Side chain replacements in a minibinder against a marine metagenome repressor

The target was a transcriptional repressor from a marine metagenome, and the sequence used may represent just one domain of it. The site took in the start of its chain, the helix that followed, and neighbouring helices and loops. The binder was a 93-residue helical miniprotein. All structures and binding effects described here were inferred by computation, not observed in experiments.

Target sequence: MRYSHQRNIIYQSICAVKTHPNAHEVINMVQPFIPKISSGTVYRNLSQLVKNKMIKEINVNGISHYDGNIHDHQHFNCTECKSIIDYTVDSNSLMDQFTNLTTHEAKECQVIFSGICNACQSTINKEIVC

Starting binder: SRFDLTPEEADAFLAELQGYYAANPEEVRRMSPEERMALFGRLYRRAKPSLASMSDAEFVEWQRRGVELQTRYEDEGLPKEEFAREEAELMAQ

Here is the predicted structure of the unmutated complex.
Amino acid sequence: MRYSHQRNIIYQSICAVKTHPNAHEVINMVQPFIPKISSGTVYRNLSQLVKNKMIKEINVNGISHYDGNIHDHQHFNCTECKSIIDYTVDSNSLMDQFTNLTTHEAKECQVIFSGICNACQSTINKEIVC
Amino acid sequence: SRFDLTPEEADAFLAELQGYYAANPEEVRRMSPEERMALFGRLYRRAKPSLASMSDAEFVEWQRRGVELQTRYEDEGLPKEEFAREEAELMAQ
């Protein structure tokens, strides 16, 4: 049978969050529904979901993270807390700006921002003030 | 089997499911696990006409029983022959 009950639960759990979980976090997320699931089963199902293009695999600092949003979007990587945050930026506008400013023919535009997220900025600012 | 999708059915199912999640992110985030399973089942049955006679509740219960069976086989040592027999009974639903 091609239908997989466990794979469905793993898929839905990934799609229900915006945190871009790694495999270890996925194991923890699905245990309430599949209490005895092994890490090997989770890894096999994640591999199948990526192969079938139901989720994306994002490599951040050598660690795989999984994203249920397969539509075109961009990411912000916080270098302090390692959060991966989704952003929807009008990449067509950025593509148009690049085309108007250069003689190069751009075929696609992918945006990855790196920096310090709002939460981490707040923590650093409190430490400085205190 | 009546539960397997053809490549065309799988493409249609995936497009509809992902389109729903993209259009309704707050609704999906607030759904219980049971509600998400029911939504998944509805969209799956829409893509697979042979399943059209199953209700949402029947599909969700069928999924729950299948999870238990898969766990016993993959993680708890259920023998292959016993898994095949129990899977056949489940698929006869």
């Amino acid at each position: 049978m091609r239908y997989s009950h466990q794979r469905n639960i793993i898929y839905q759990s990934i799609c229900a969050v915006k945190t871009h979980p790694n495999a270890h976090e996925v194991i923890n997320m699905v245990q309430p529904f599949i209490p005895k699931i092994s890490s090997g089963t989770v890894y096999r199902n994640l591999s199948q979901l990526v192969k079938n293009k139901m989720i994306k695999e994002i490599n951040v600092n050598g660690i795989s993270h999984y994203d249920g949003n397969i539509h075109d979007h961009q990411h912000f990587n916080c270098t302090e807390c390692k959060s991966i945050i989704d952003y929807t930026v009008d990449s067509n506008s950025l593509m148009d700006q690049f085309t108007n400013l250069t003689t190069h023919e751009a075929k696609e535009c992918q945006v990855i921002f790196s920096g310090i997220c709002n939460a981490c900025q707040s923590t650093i600012n409190k430490e400085i003030v205190c | 089997s009546r539960f397997d999708l053809t490549p065309e059915e799988a493409d249609a199912f995936l497009a509809e499911l992902q389109g729903y999640y993209a259009a309704n992110p707050e609704e999906v985030r607030r759904m219980s696990p049971e509600e998400r399973m029911a939504l998944f089942g509805r969209l799956y049955r829409r893509a697979k006409p042979s399943l059209a006679s199953m209700s949402d509740a029947e599909f969700v219960e069928w999924q729950r029983r299948g999870v238990e069976l898969q766990t016993r086989y993959e993680d708890e040592g259920l023998p292959k022959e016993e898994f095949a027999r129990e899977e056949a009974e489940l698929m006869a639903q």

Each variant was built on the running best and compared with it, beginning with the starting binder. Replacements were always in the binder.

The first variant, Phe3Leu, changed a loop residue that only grazed target Tyr3. Computed binding was essentially unchanged, and the replacement was not kept. Leucine made the same faint contact, which suggested that the aromatic ring had contributed little.

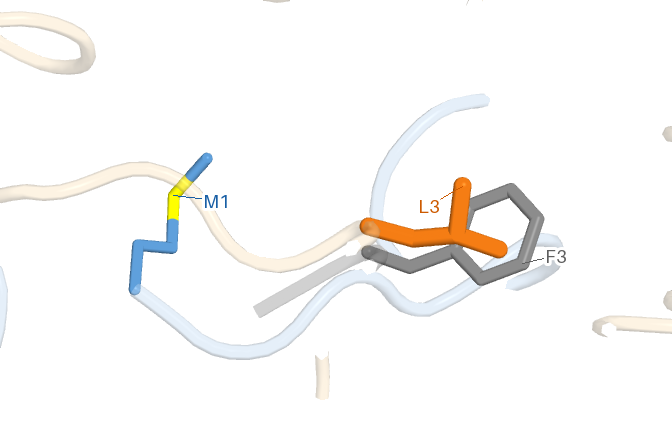
Phe3Leu is shown near target Met1, with the old side chain in gray, the new one in orange and target residues in blue. Each close-up shows one of several predicted models, with close polar atoms joined by dashes; the discussion ignores those that don't recur across predictions.

Arg36Lys came next, in the binder's third helix, where arginine lay in light contact with target Gln12, Ala16 and Phe33. This was a poorer predicted binder, and it could not be placed reliably on the target. Lysine preserved the charge, so arginine's longer reach or flat guanidinium group may have mattered, although such light contacts did not fully explain the loss.

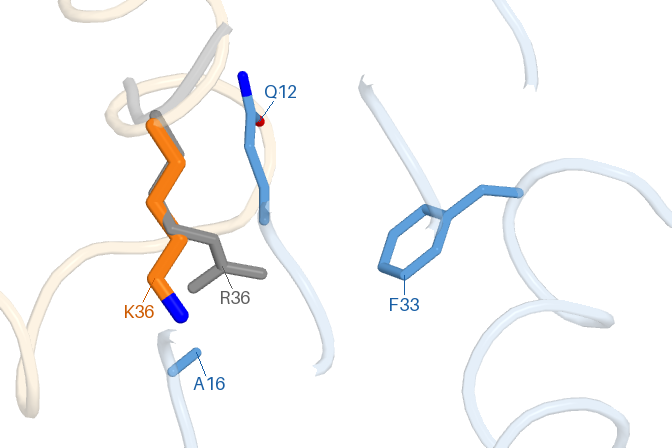
Arg36Lys, laid onto the earlier design's pose, is shown with target Gln12, Ala16 and Phe33.

In the fourth helix, Val67Phe replaced a valine that rested against target His5 and Ile34. The variant came out behind in the prediction, with no dependable binding arrangement. A plausible reading was that the space between those target residues suited a small hydrophobic side chain and could not take a benzyl group.

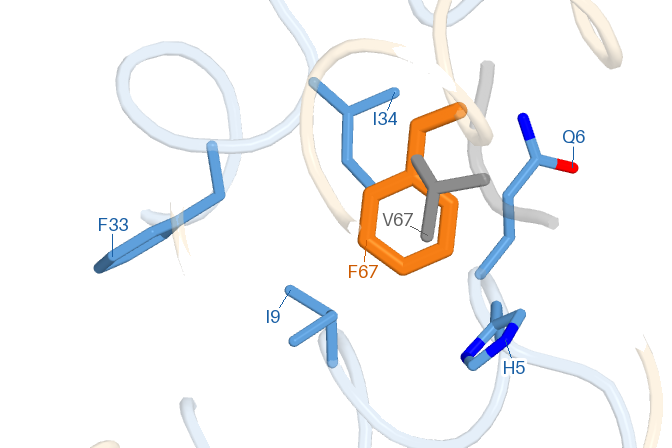
Val67Phe is shown with target His5, Gln6, Ile9, Phe33 and Ile34.

Trp62Phe, in the same helix, changed an aromatic residue lying against target Tyr3 and His5. The modelled interface improved, and this became the running best. Phenylalanine retained both partners, so the gain did not come from a new one. The smaller, wholly nonpolar ring probably fitted beside the two target rings more comfortably than the indole had.

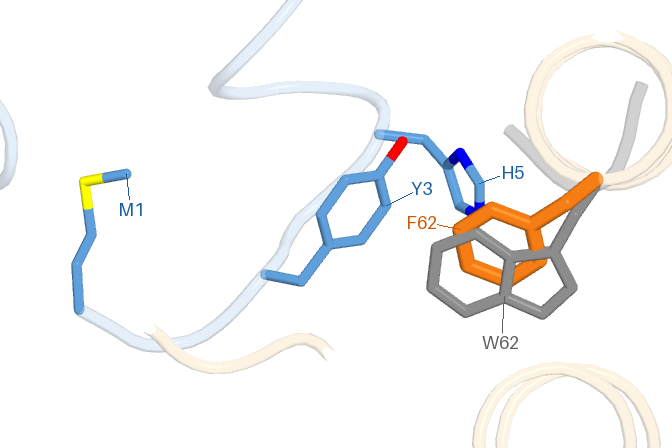
Trp62Phe is shown with target Met1, Tyr3 and His5.

Asp4Ile altered the loop at the start of the binder. The aspartate touched target Met1 and Arg2 and formed a hydrogen bond to the backbone of target Tyr3. Computed binding went down sharply, and the position of the binder became uncertain. Isoleucine's side chain could neither accept that hydrogen bond nor complement the nearby arginine's positive charge, which likely left this end poorly anchored.

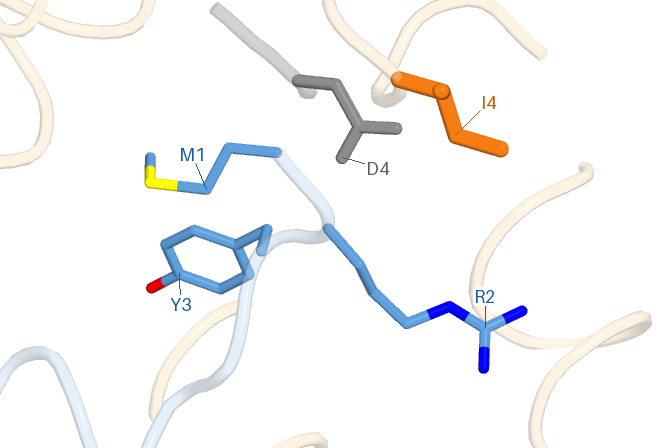
Asp4Ile is shown with target Met1, Arg2 and Tyr3.

With Phe59Arg, the change fell on a fourth-helix ring that leaned against target Tyr3. The result was a much poorer predicted binder, for which no trustworthy complex emerged. Phe59 was one of several binder aromatics around that tyrosine, and a flexible, charged side chain presumably disrupted this largely nonpolar cluster.

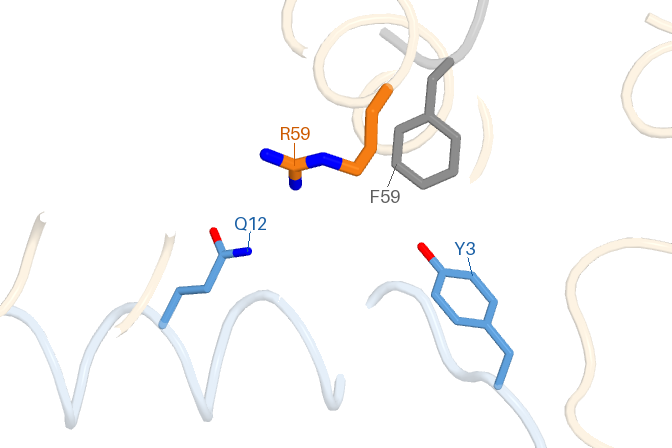
Phe59Arg is shown with target Tyr3 and Gln12.

Phe62Tyr added a hydroxyl to the ring that now contacted target Tyr3 and His5. The modelled interface deteriorated. Tyrosine still met both residues, but binder Asp4 lost its contact with target Arg2. The hydroxyl may have been awkward to accommodate, either through its extra length or because it was costly to shield from water.

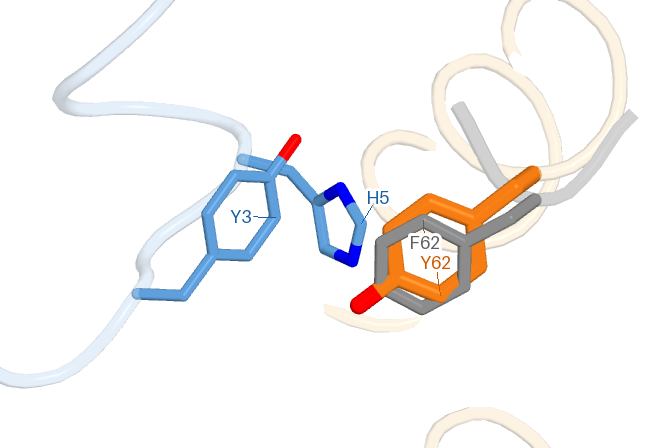
Phe62Tyr is shown with target Tyr3 and His5.

Phe62Gln exchanged the same ring, with the same two partners, for a polar amide. In the prediction it fell behind the running best. Residue 62 now made a hydrogen bond through its backbone to target His5, and binder Gln63 and Met91 also settled against that histidine, but the ring's packing was gone. Taken together, the four residues seen at position 62 pointed to a preference for a compact aromatic without polar groups.

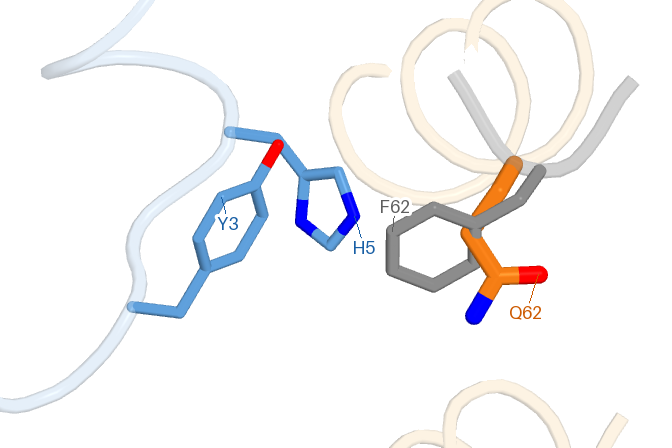
Phe62Gln is shown with target Tyr3 and His5.

One position along, Gln63His replaced a glutamine that only brushed target Tyr3 and His5 in the running best. Computed binding went down. The new histidine lay against target His5 and Ile9, while binder Tyr21 lost contact with target Ala16. The rigid ring may have gained local packing at the price of shifting the binder elsewhere.

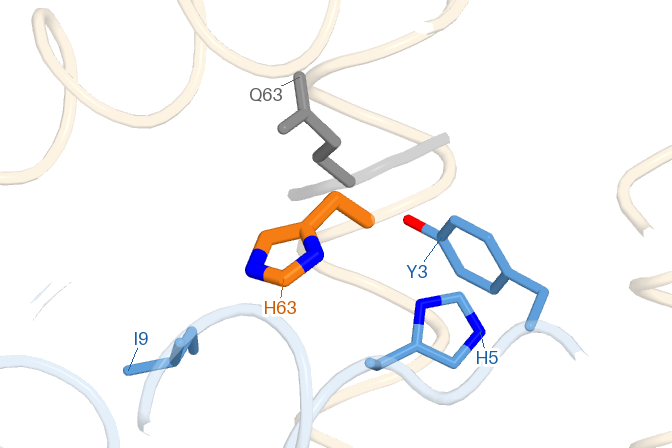
Gln63His is shown with target Tyr3, His5 and Ile9.

Arg36Gly removed the side chain that, at this stage, lightly touched target Gln12 and Ala16. It gave a poorer predicted binder whose placement was unreliable. Glycine tends to destabilize helices, but lysine had also fared poorly here, so the simpler inference was that something particular to arginine was useful.

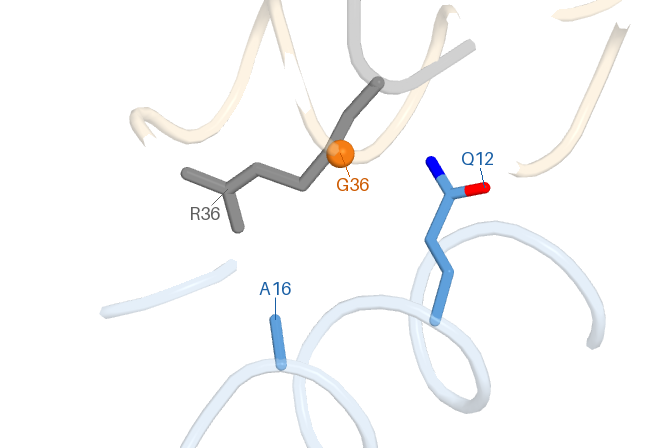
Arg36Gly is shown with target Gln12 and Ala16.

Glu74Asn changed a fourth-helix glutamate that, in this comparison, made only marginal contact with target Thr41. The prediction put the two designs about level, so glutamate stayed. Asparagine formed a hydrogen bond to target Gln6, which apparently offered no net advantage, as is common when water can satisfy the same groups.

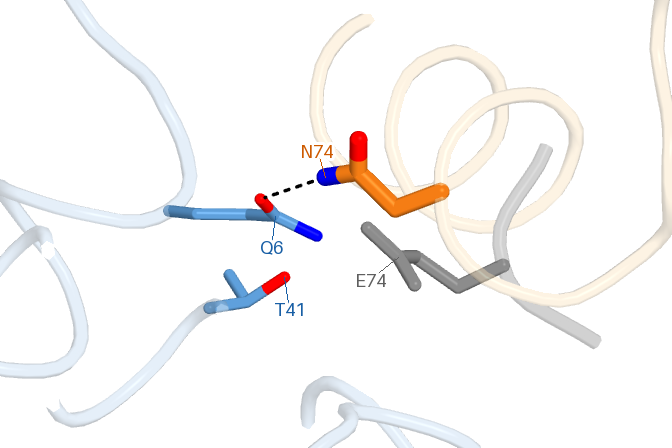
Glu74Asn is shown with target Gln6 and Thr41, with the old binder laid onto the new pose.

Gly66Ala put a methyl group in the fourth helix, where glycine just reached target His5. The modelled interface deteriorated. Alanine made slight contact with target Tyr3 and His5, but binder Phe62 no longer lay against His5. Although alanine usually suits a helix better than glycine, here it seemed to occupy room needed for the neighbouring rings to meet.

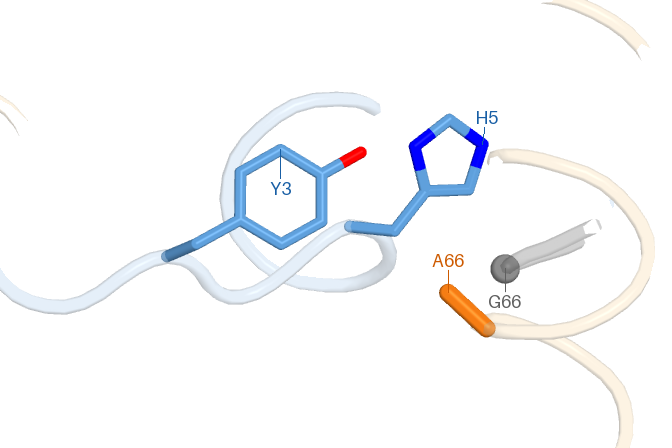
Gly66Ala is shown with target Tyr3 and His5.

The next variant combined Asn24His and Gln63Asn. Asn24 sat in a loop with no consistent target contact, while Gln63 skimmed target Tyr3 and His5. The pair came out ahead in the prediction, and both were carried into the new running best. His24 also lacked a steady partner, Asn63 rested against target His5, and binder Tyr21 gained a hydrogen bond to target Gln12. The shorter amide may have fitted the space by His5 well, but neither replacement was tested alone, so the gain could not be assigned to either.

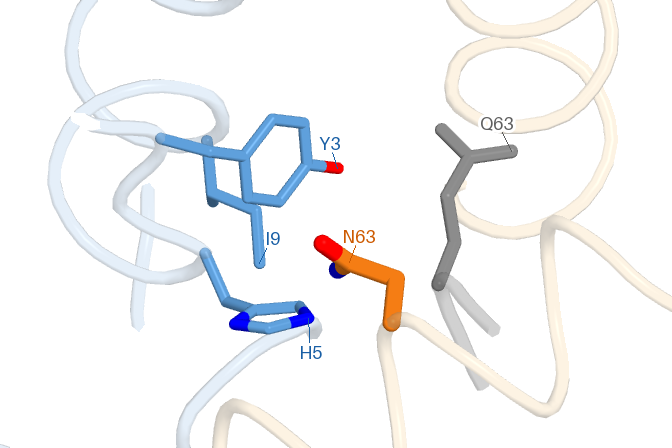
Gln63Asn is shown with target Tyr3, His5 and Ile9.

In the first helix, Ala10Leu enlarged a residue that had no persistent contact with the target. Computed binding hardly moved, and alanine was retained. Leucine reached target Met1, as did binder Asp4, and binder Asn63 gained a hydrogen bond to target Tyr3. Meanwhile, binder Tyr21 lost its hydrogen bond to target Gln12 and binder Arg36 parted from target Phe33. The gains and losses appeared to cancel.

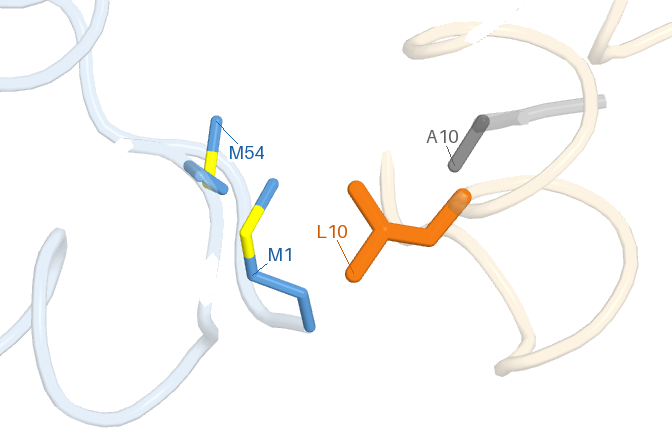
Ala10Leu is shown with target Met1 and Met54.

Phe59Asn and Glu74Ser were then made together. Phe59 sat against target Tyr3, and in the running best Glu74 formed a salt bridge with target Arg44. This variant was a far poorer predicted binder, with no convincing placement on the target. The earlier results with Phe59Arg and Glu74Asn made the lost ring the likelier cause, but this pair could not separate the two effects.

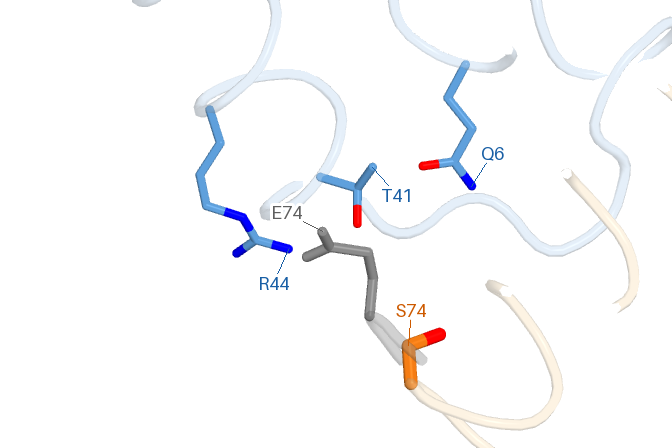
Glu74Ser, with the variant laid onto the earlier design's pose, is shown with target Gln6, Thr41 and Arg44.

Leu17Met changed a first-helix residue that lay against target Tyr11. Computed binding went up by a large margin, making this the running best. Methionine kept Tyr11 and also reached target Gln12 and Cys15, probably because its longer, unbranched side chain could follow the surface of the target helix.

The surrounding contacts shifted too. Binder Phe13 moved against target Tyr11, while binder Leu14 left Tyr11 for target Ile70. Binder Gln18 traded its hydrogen bond with Tyr11 for one to the backbone of Ile70, and binder Tyr21 lost its hydrogen bond to target Gln12. The benefit may therefore have come from a better seating of the whole first helix.

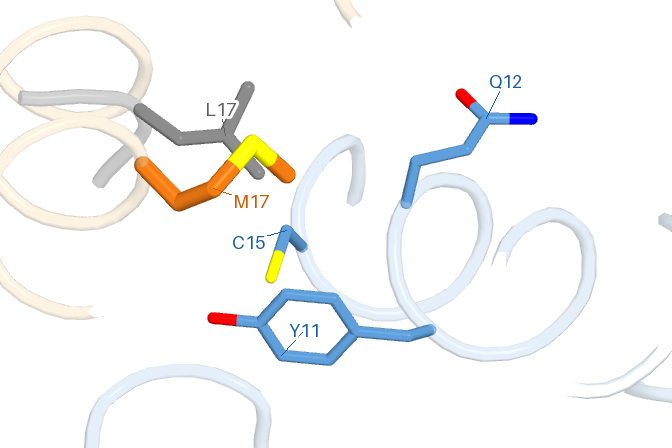
Leu17Met is shown with target Tyr11, Gln12 and Cys15.

Glu74Tyr put an aromatic residue in place of the glutamate that was paired with target Arg44. The modelled interface neither improved nor deteriorated appreciably, and the replacement was set aside. Tyrosine lay against Arg44, perhaps making up for the lost salt bridge through packing. As with asparagine, a negative charge seemed dispensable at this position.

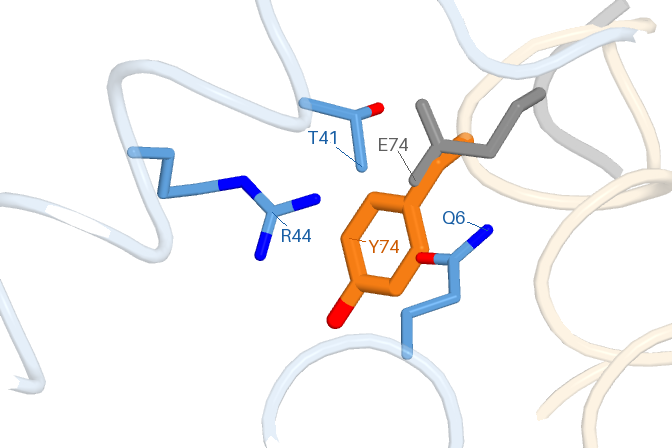
Glu74Tyr is shown with target Gln6, Thr41 and Arg44.

Phe3Met changed the loop phenylalanine, which by now sat against target Tyr3. It was about as good a predicted binder as the running best, which stayed in place. Methionine held the same contact. Binder Arg36 gained a hydrogen bond to target Gln12 and binder Gln70 met target His5, while binder Val28 lost target Ala16. Alongside the leucine result, this suggested that several hydrophobic side chains could serve at position 3.

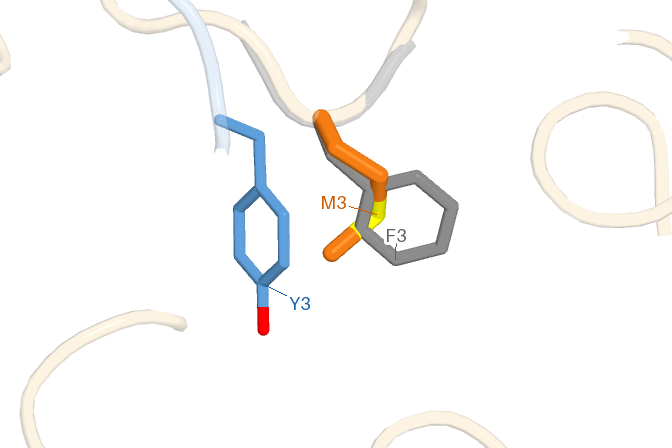
Phe3Met is shown with target Tyr3.

The best design overall was the one obtained with Leu17Met, which also carried Asn24His, Trp62Phe and Gln63Asn. It was a far better predicted binder than the starting design, and its interface was modelled with confidence.

Final binder: SRFDLTPEEADAFLAEMQGYYAAHPEEVRRMSPEERMALFGRLYRRAKPSLASMSDAEFVEFNRRGVELQTRYEDEGLPKEEFAREEAELMAQ

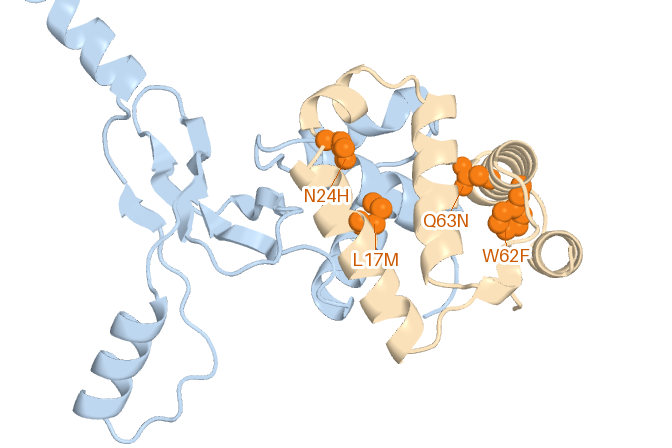
The whole final complex is shown with the target in pale blue, the binder in pale orange and the side chains that differ from the start as orange spheres.

The predictions favored a close fit in two regions of this target. Around target Tyr3 and His5, they favored phenylalanine at binder positions 59 and 62, glycine at 66 to leave room, and a small hydrophobic valine at 67 beside target Ile34. Aspartate at binder position 4 suited target Arg2 and the Tyr3 backbone. Asparagine at 63 was favored as part of a pair with histidine at 24.

Along the target helix bearing Tyr11, Gln12 and Cys15, the predictions favored a long, flexible, nonpolar methionine at binder position 17, and they preferred arginine at 36 near target Phe33. Binder Phe13, Leu14, Gln18, Tyr21, Met37 and Phe40 also supported this side of the final interface, though they were never varied. Binder positions 3, 10 and 74 tolerated the single replacements tried, without predicted gain.

The changes to avoid, according to the predictions, were polar or charged residues in place of the binder's rings at 59 and 62, extra bulk at 62, 66 or 67, histidine at 63, isoleucine at 4, and lysine or glycine at 36. A new contact was not enough in itself, and the modelled gains came with side chains whose size and shape appeared to suit the existing surface.